Client: My target is probable peptidyl-prolyl cis-trans isomerase A, with this sequence: MAHCDFVTNSLIQNATATLHTNRGDIKVALFGNHVPKTVANFVGLAQGTKEYSTQNASGGPSGPFYDGAVFHRVIQGFMIQGGDPTGTGRGGPGYKFADEFHPELQFDKPYLLAMANAGPGTNGSQFFITVGETPHLNRRHTIFGEVTDPDSQKVVDAISTTATDGNDRPTEPVVIDSITIS

The starting design is a 70-residue minibinder: MSFEEEMAEVEERFSKLSPEEIENFEKLVRKRGSFMPAVDTDDPEIKAFMAKQRKKILEIIAKIKKRQAQ

The two are predicted to dock like this:
Amino acid sequence: MAHCDFVTNSLIQNATATLHTNRGDIKVALFGNHVPKTVANFVGLAQGTKEYSTQNASGGPSGPFYDGAVFHRVIQGFMIQGGDPTGTGRGGPGYKFADEFHPELQFDKPYLLAMANAGPGTNGSQFFITVGETPHLNRRHTIFGEVTDPDSQKVVDAISTTATDGNDRPTEPVVIDSITIS
Amino acid sequence: MSFEEEMAEVEERFSKLSPEEIENFEKLVRKRGSFMPAVDTDDPEIKAFMAKQRKKILEIIAKIKKRQAQ
């Protein structure tokens, strides 16, 4: 896609996303070189520069897509999942796009950022951050970033152990207030 | 790549995990029914695939645990 080519320049290729949550900041190194289309989608939704056809997490039709979104599904020892503006687990941006598997990126360590989906080629807005090795996800979920900062890893771990109900939903909401790209 | 080929690669990766890591995966798979980071869906084809994958993952885990016990 011509738009994806635009966003693969050196700034996107080396970008860091900081998720400012009500439980602390999570800094994620984005793999813009290896996974340019998925990184461009994430950055565009985070900054509100990507067009979408659903309401964003603040209830509006435009602007930063993830501001106000929750981590709606948290499973200790596995991952924390968010990026659904509705918070229901069914929502997304109103479009789907292809998987972007890079042979050098595998689920062989914790703290990887990857796309949630509903089968092949169904990436939208939902993402997850792992807290353990998850090799059964290899070539099923596009990996597009990593949390390497130790303080950020502690925040992810703390979120992963928060109290949840019977559907793995945090009983006290874990909210992404905003995402800054640097 | 076919489902069978994908599961063979999963088995190879699982074989490199410690017994403790395998036990933790088994607990997650059994407790959750599926441990995929899924967008929720009512699509019966996707649900059937998730059930098929879960069954195969448990078979792989059982095989790995048997190997590790020897």

What does the site look like?

Consultant: The binder lays the loop between its second and third helices across the target, seating Pro37 in a pocket formed by the target's Phe78, Met79, Phe128, Leu137 and His141. The loop's backbone hydrogen-bonds to target Arg73, Gln81, Gly89, Asn117 and His136. The binder's helices cover the surroundings, including the target's Pro135, Arg139, Arg140 and Ala118.

All structures and effects on binding here are computed, so treat them as plausible estimates rather than measurements. Each round is compared with the parent, the best design so far.

Client: What does p.Phe14Leu do in the binder's first helix?

Consultant: It ranks about the same, so the parent stays. Phe14 rests against the target's Pro135, whereas the smaller leucine only grazes it. That ring contact seems to contribute little.

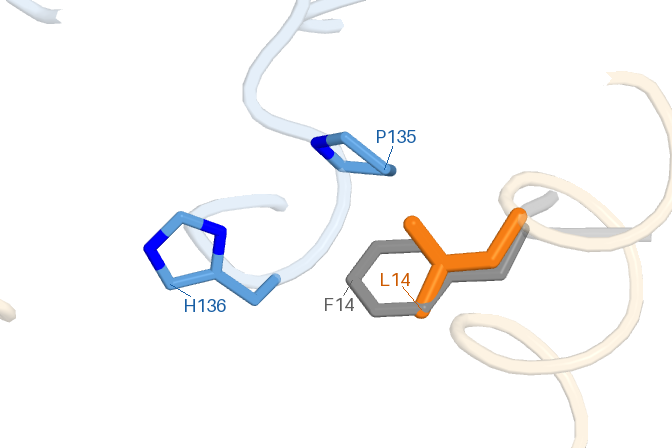
The p.Phe14Leu swap near target Pro135 and His136, with the old side chain gray, the new one orange and target residues blue. In every panel, a dashed line is a polar contact in that particular model; some don't hold up in repeat predictions, and the text doesn't count them.

Client: What about p.Leu17Val together with p.Phe35Asp, both in binder loops?

Consultant: The pair is disfavored by the calculation and is dropped. Val17 lacks leucine's contact with target Glu133. Asp35 keeps the backbone hydrogen bond to target His136 but loses the ring's packing against it. Putting a charge in place of a hydrophobic group may be costly, though the two effects can't be separated.

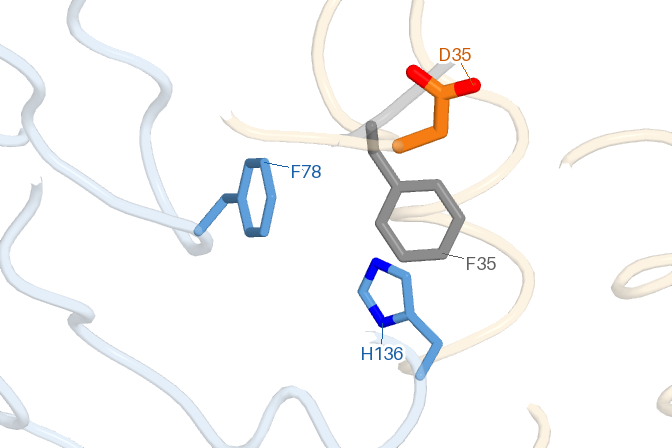
The p.Phe35Asp swap beside target Phe78 and His136.

Client: And p.Pro37Met, in the middle of the binding loop?

Consultant: Predicted affinity falls, so proline stays. Pro37 fills the target's largely hydrophobic pocket and shares a backbone hydrogen bond with target Asn117. The methionine variant can't be placed reliably, so its contacts are unknown. Proline's compact ring probably both fits the pocket and restrains the loop, which a long, flexible side chain would struggle to match.

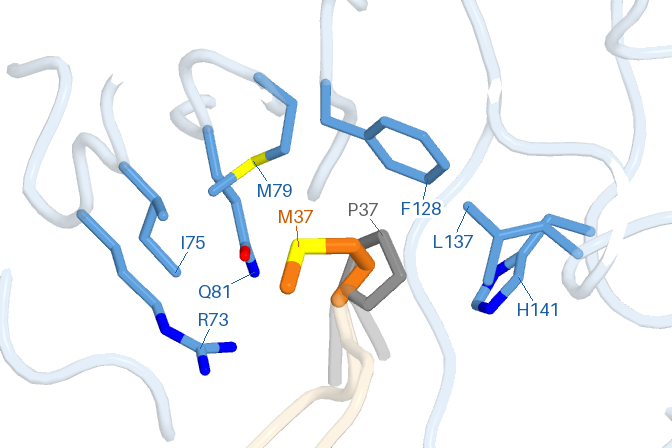
The p.Pro37Met swap among target Met79, Phe128, Leu137 and His141.

Client: How does p.Met1Tyr fare at the binder's N-terminus?

Consultant: Predicted binding is essentially unchanged, and the parent stands. Tyrosine lies against target Arg139, as methionine does. Elsewhere, binder Leu17 loses touch with target Glu133, at no evident cost.

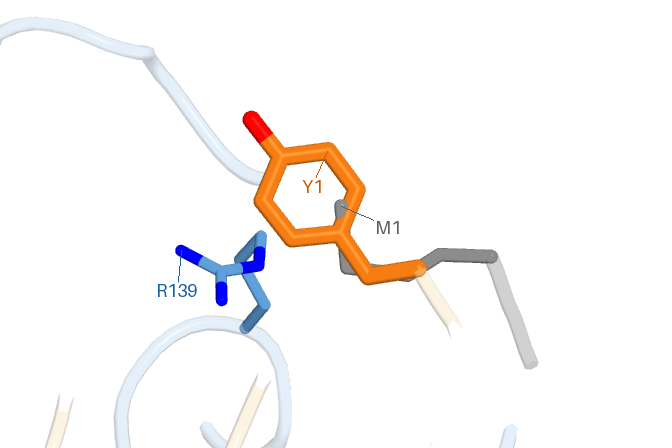
The p.Met1Tyr swap next to target Arg139.

Client: And p.Met1Glu at the same spot?

Consultant: It ranks level with the parent and isn't kept. Glutamate preserves the contact with target Arg139 and adds a salt bridge. At a chain end, mobility and competition from water may leave such a charge pair worth little.

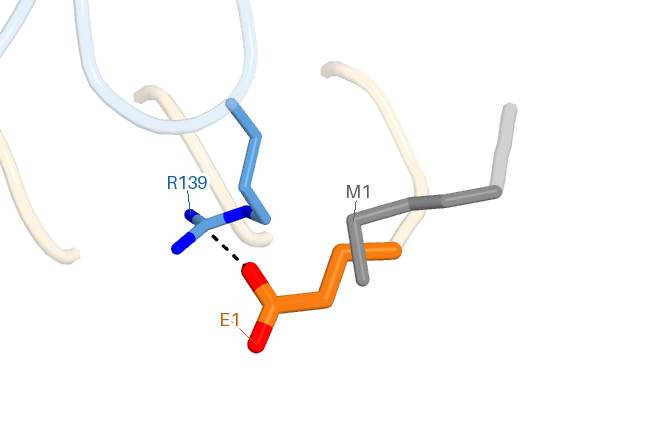
The p.Met1Glu swap next to target Arg139.

Client: What happens with p.Val39Ser in the binding loop?

Consultant: The calculation has no real preference, so valine remains. Serine keeps the backbone hydrogen bond to target Asn117 but gives up valine's packing against target Arg90, Ala116, Asn117 and Gln126. Binder Asp40 also stops resting on target Gly89. The backbone bond may matter more here than the side chain.

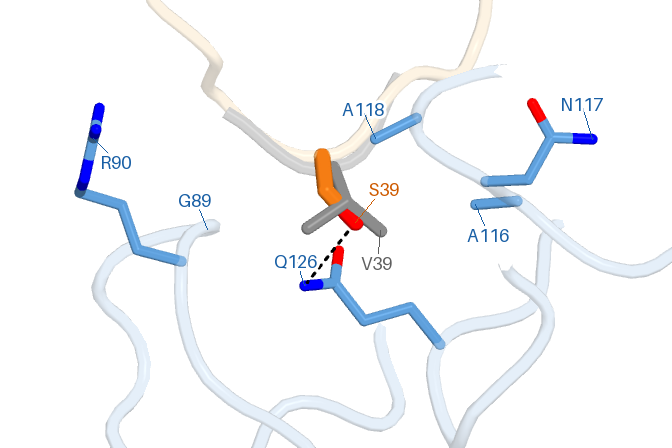
The p.Val39Ser swap among target Arg90, Ala116, Asn117 and Gln126.

Client: How about p.Arg32Asn, earlier in that loop?

Consultant: Predicted affinity holds steady, and the parent is retained. Arg32 lies against target Ile75 and Asp168 and forms a salt bridge with the latter. Asparagine offers a hydrogen bond to Asp168 instead, while binder Gln53 gains contact with target Arg140. The gains and losses may cancel.

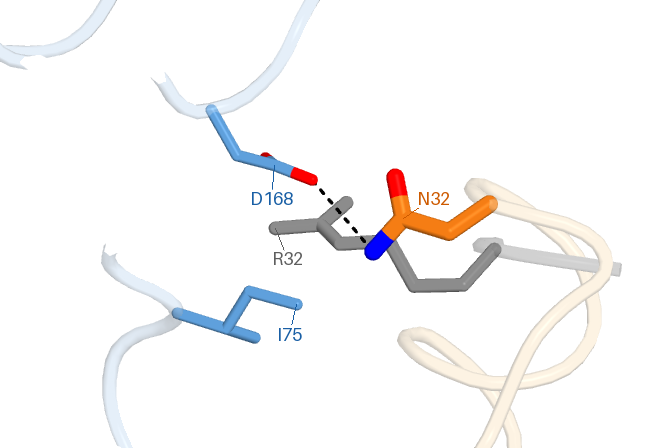
The p.Arg32Asn swap near target Ile75 and Asp168.

Client: What does p.Ala38Glu do, right after the binder's Pro37?

Consultant: It ranks much the same and isn't carried forward. Either residue hydrogen-bonds to target Gln81 through its backbone, and the longer acidic side chain finds no partner of its own. Binder Leu17 again loses its contact with target Glu133.

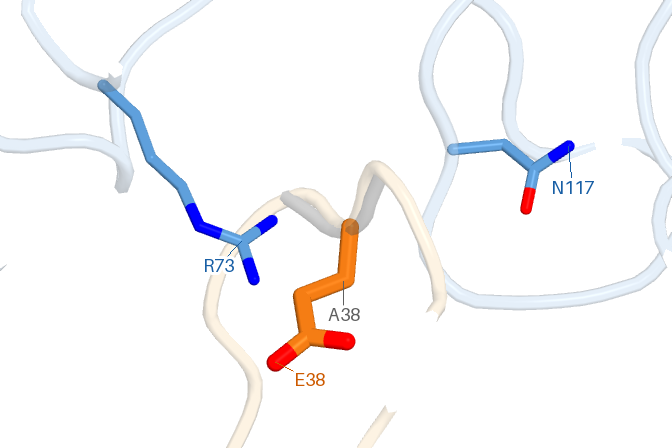
The p.Ala38Glu swap near target Arg73 and Asn117.

Client: And p.Phe49Arg in the binder's third helix?

Consultant: It is predicted to bind about as well, leaving the parent in place. The ring's contact with target Arg140 gives way to two positive charges close together. Binder Leu17 and Asp40 also lose their packing against target Glu133 and Arg90, respectively. These changes look unfavorable, so the contacts don't explain the tie.

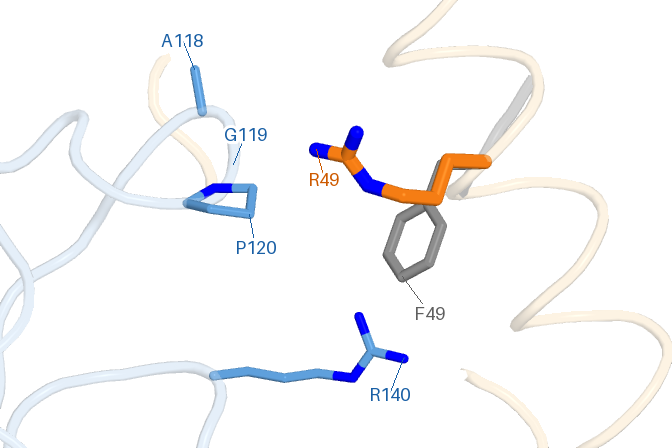
The p.Phe49Arg swap with target Ala118, Gly119, Pro120 and Arg140.

Client: Back in the binding loop, what about p.Val39Ile?

Consultant: The ranking hardly moves, so valine stays. Isoleucine keeps the backbone bond and still touches target Arg90, Asn117 and Gln126, though not Ala116. Binder Leu17 parts from target Glu133. With serine also tolerated, this position appears flexible about side-chain size.

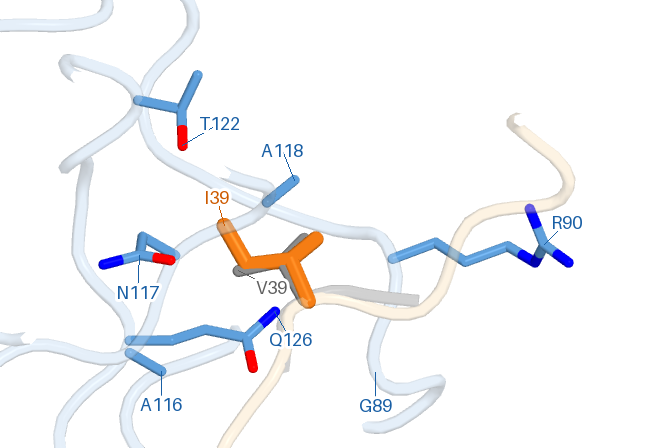
The p.Val39Ile swap among target Arg90, Ala116, Asn117 and Gln126.

Client: How does p.Met1Gln compare?

Consultant: It is neither favored nor disfavored, and methionine remains. Glutamine trades packing against target Arg139 for a hydrogen bond to it. Hydrophobic, aromatic, acidic and neutral polar residues thus all rank alike at this terminus.

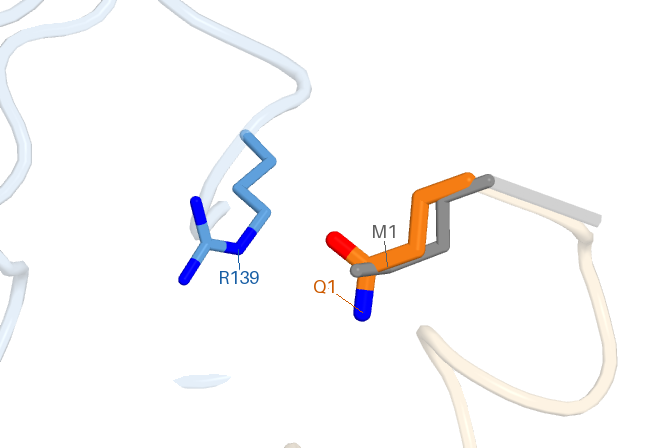
The p.Met1Gln swap next to target Arg139.

Client: What about p.Asp42Glu, toward the end of the binding loop?

Consultant: Predicted affinity stays about level, and the parent is unchanged. Asp42 forms a salt bridge with target Arg90, while the longer glutamate makes no lasting contact with the target. That bridge therefore looks dispensable.

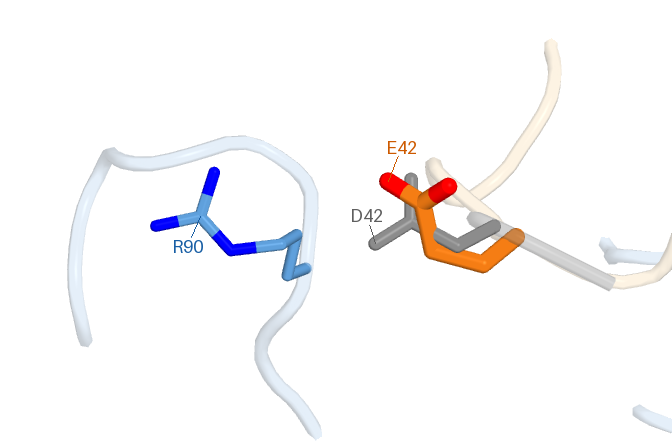
The p.Asp42Glu swap near target Arg90.

Client: And p.Phe35Arg in the same loop?

Consultant: It is predicted to bind worse and is set aside. Phe35 leans on target His136 and hydrogen-bonds to it through the backbone, but the arginine variant has no trustworthy bound arrangement to compare. Together with the aspartate-containing pair, this suggests that charge of either sign suits the position poorly.

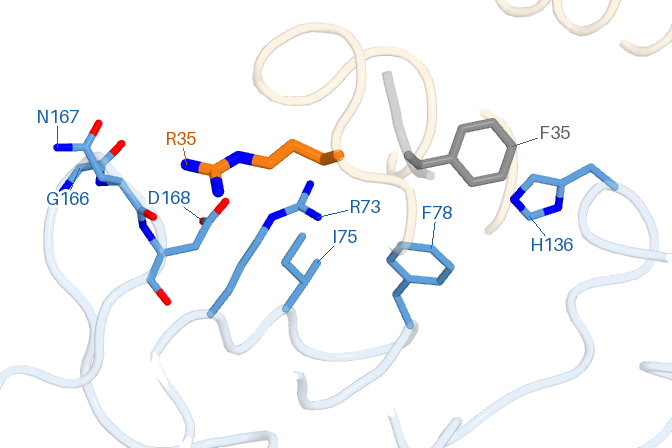
The p.Phe35Arg variant laid onto the parent's pose, near target Arg73, Phe78, His136 and Asp168.

Client: What does p.Ile46Phe do in the third helix?

Consultant: It ranks far better and becomes the parent. Isoleucine touches target Ala118, while phenylalanine extends over both Ala118 and Gly119. Such small residues leave the target loop's backbone accessible, and a flat ring plausibly covers it better than a branched side chain. The gain comes even though binder Leu17 and Met36 lose contact with target Glu133 and Leu137, respectively.

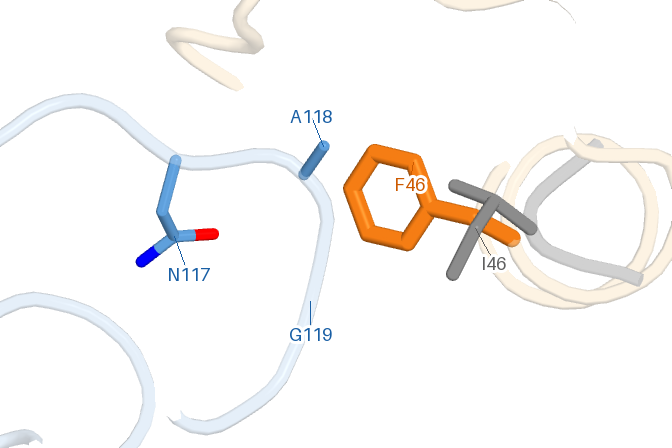
The p.Ile46Phe swap beside target Asn117, Ala118 and Gly119.

Client: On that parent, how do the loop swaps p.Phe35Leu and p.Asp40Lys fare together?

Consultant: The calculation favors the pair, and both are carried forward. In the parent, Phe35 touches target Phe78 and His136. Leucine keeps the hydrophobic contact with Phe78 and the backbone bond to His136, but no longer lies against the histidine. Lys40 retains aspartate's backbone bond to target Gly89 and its packing against Gly89 and Arg90, while bringing a positive charge near that arginine. The contacts don't account for the gain, and neither swap can take the credit alone.

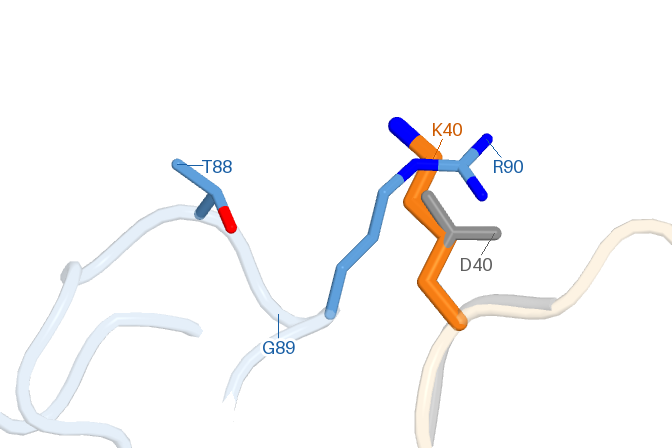
The p.Asp40Lys swap beside target Thr88, Gly89 and Arg90.

Client: What about p.Leu17Trp, in the loop after the first helix?

Consultant: Predicted affinity rises, making this the new parent. Leucine only brushes target Glu133. Tryptophan hydrogen-bonds to it and lies against both Glu133 and Pro135, although binder Leu28 loses contact with target Ile75. The large indole probably helps by spanning the gap while offering an NH donor.

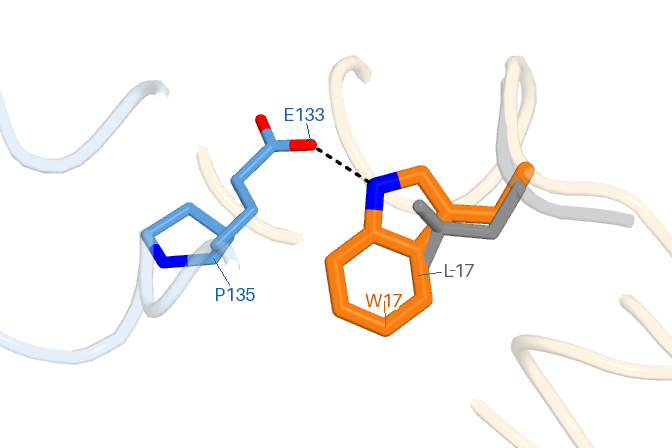
The p.Leu17Trp swap near target Glu133 and Pro135.

Client: And p.Phe49Tyr in the third helix?

Consultant: It ranks about even, so phenylalanine stays. Tyrosine keeps the ring against target Arg140 and adds a hydrogen bond to it, which may merely replace one with water. Since arginine also ties here, the position seems permissive.

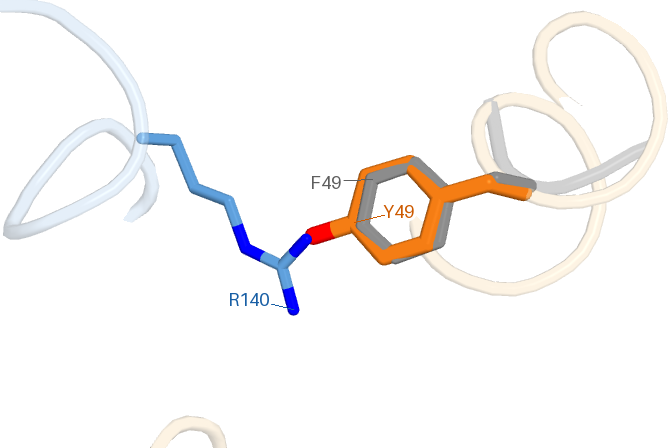
The p.Phe49Tyr swap next to target Arg140.

Client: Which design comes out best overall?

Consultant: The one carrying p.Leu17Trp, p.Phe35Leu, p.Asp40Lys and p.Ile46Phe. It ranks far better than the start, and its interface is predicted with confidence. Its sequence is: MSFEEEMAEVEERFSKWSPEEIENFEKLVRKRGSLMPAVKTDDPEFKAFMAKQRKKILEIIAKIKKRQAQ

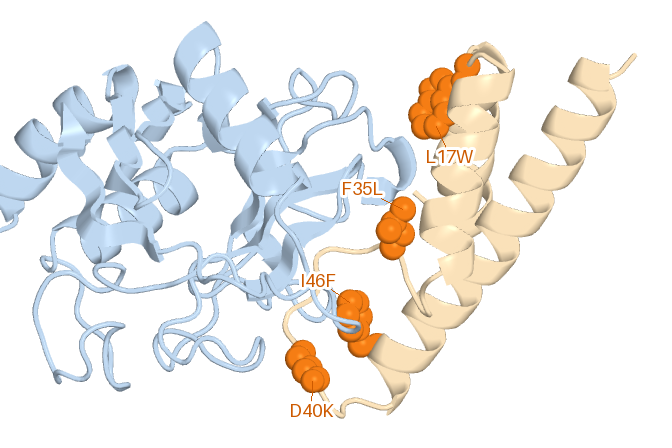
The whole final complex, with the target pale blue, the binder pale orange and side chains that differ from the start as orange spheres.

Client: So what does this target want from a binder?

Consultant: The predictions favor a loop that holds Pro37 in the target's hydrophobic pocket. Around it, the backbones of binder residues 35, 36, 38, 39 and 40 hydrogen-bond to target His136, Arg73, Gln81, Asn117 and Gly89, respectively. Binder position 35 appears to suit a hydrophobic side chain near target Phe78, though leucine there is favored only as part of a pair with Lys40.

Beyond that loop, they favor aromatic residues at particular spots. Binder Phe46 over target Ala118 and Gly119 gives the largest predicted gain, and binder Trp17 against target Glu133 and Pro135 adds to it.

The swaps tried at binder positions 1, 14, 32, 38, 39, 42 and 49 make little difference, even when they add a salt bridge or hydrogen bond to the target's Arg139 or Arg140. The predictions argue against giving up Pro37, at least for methionine, and against a charge at position 35, where the evidence is clearer for arginine than for aspartate.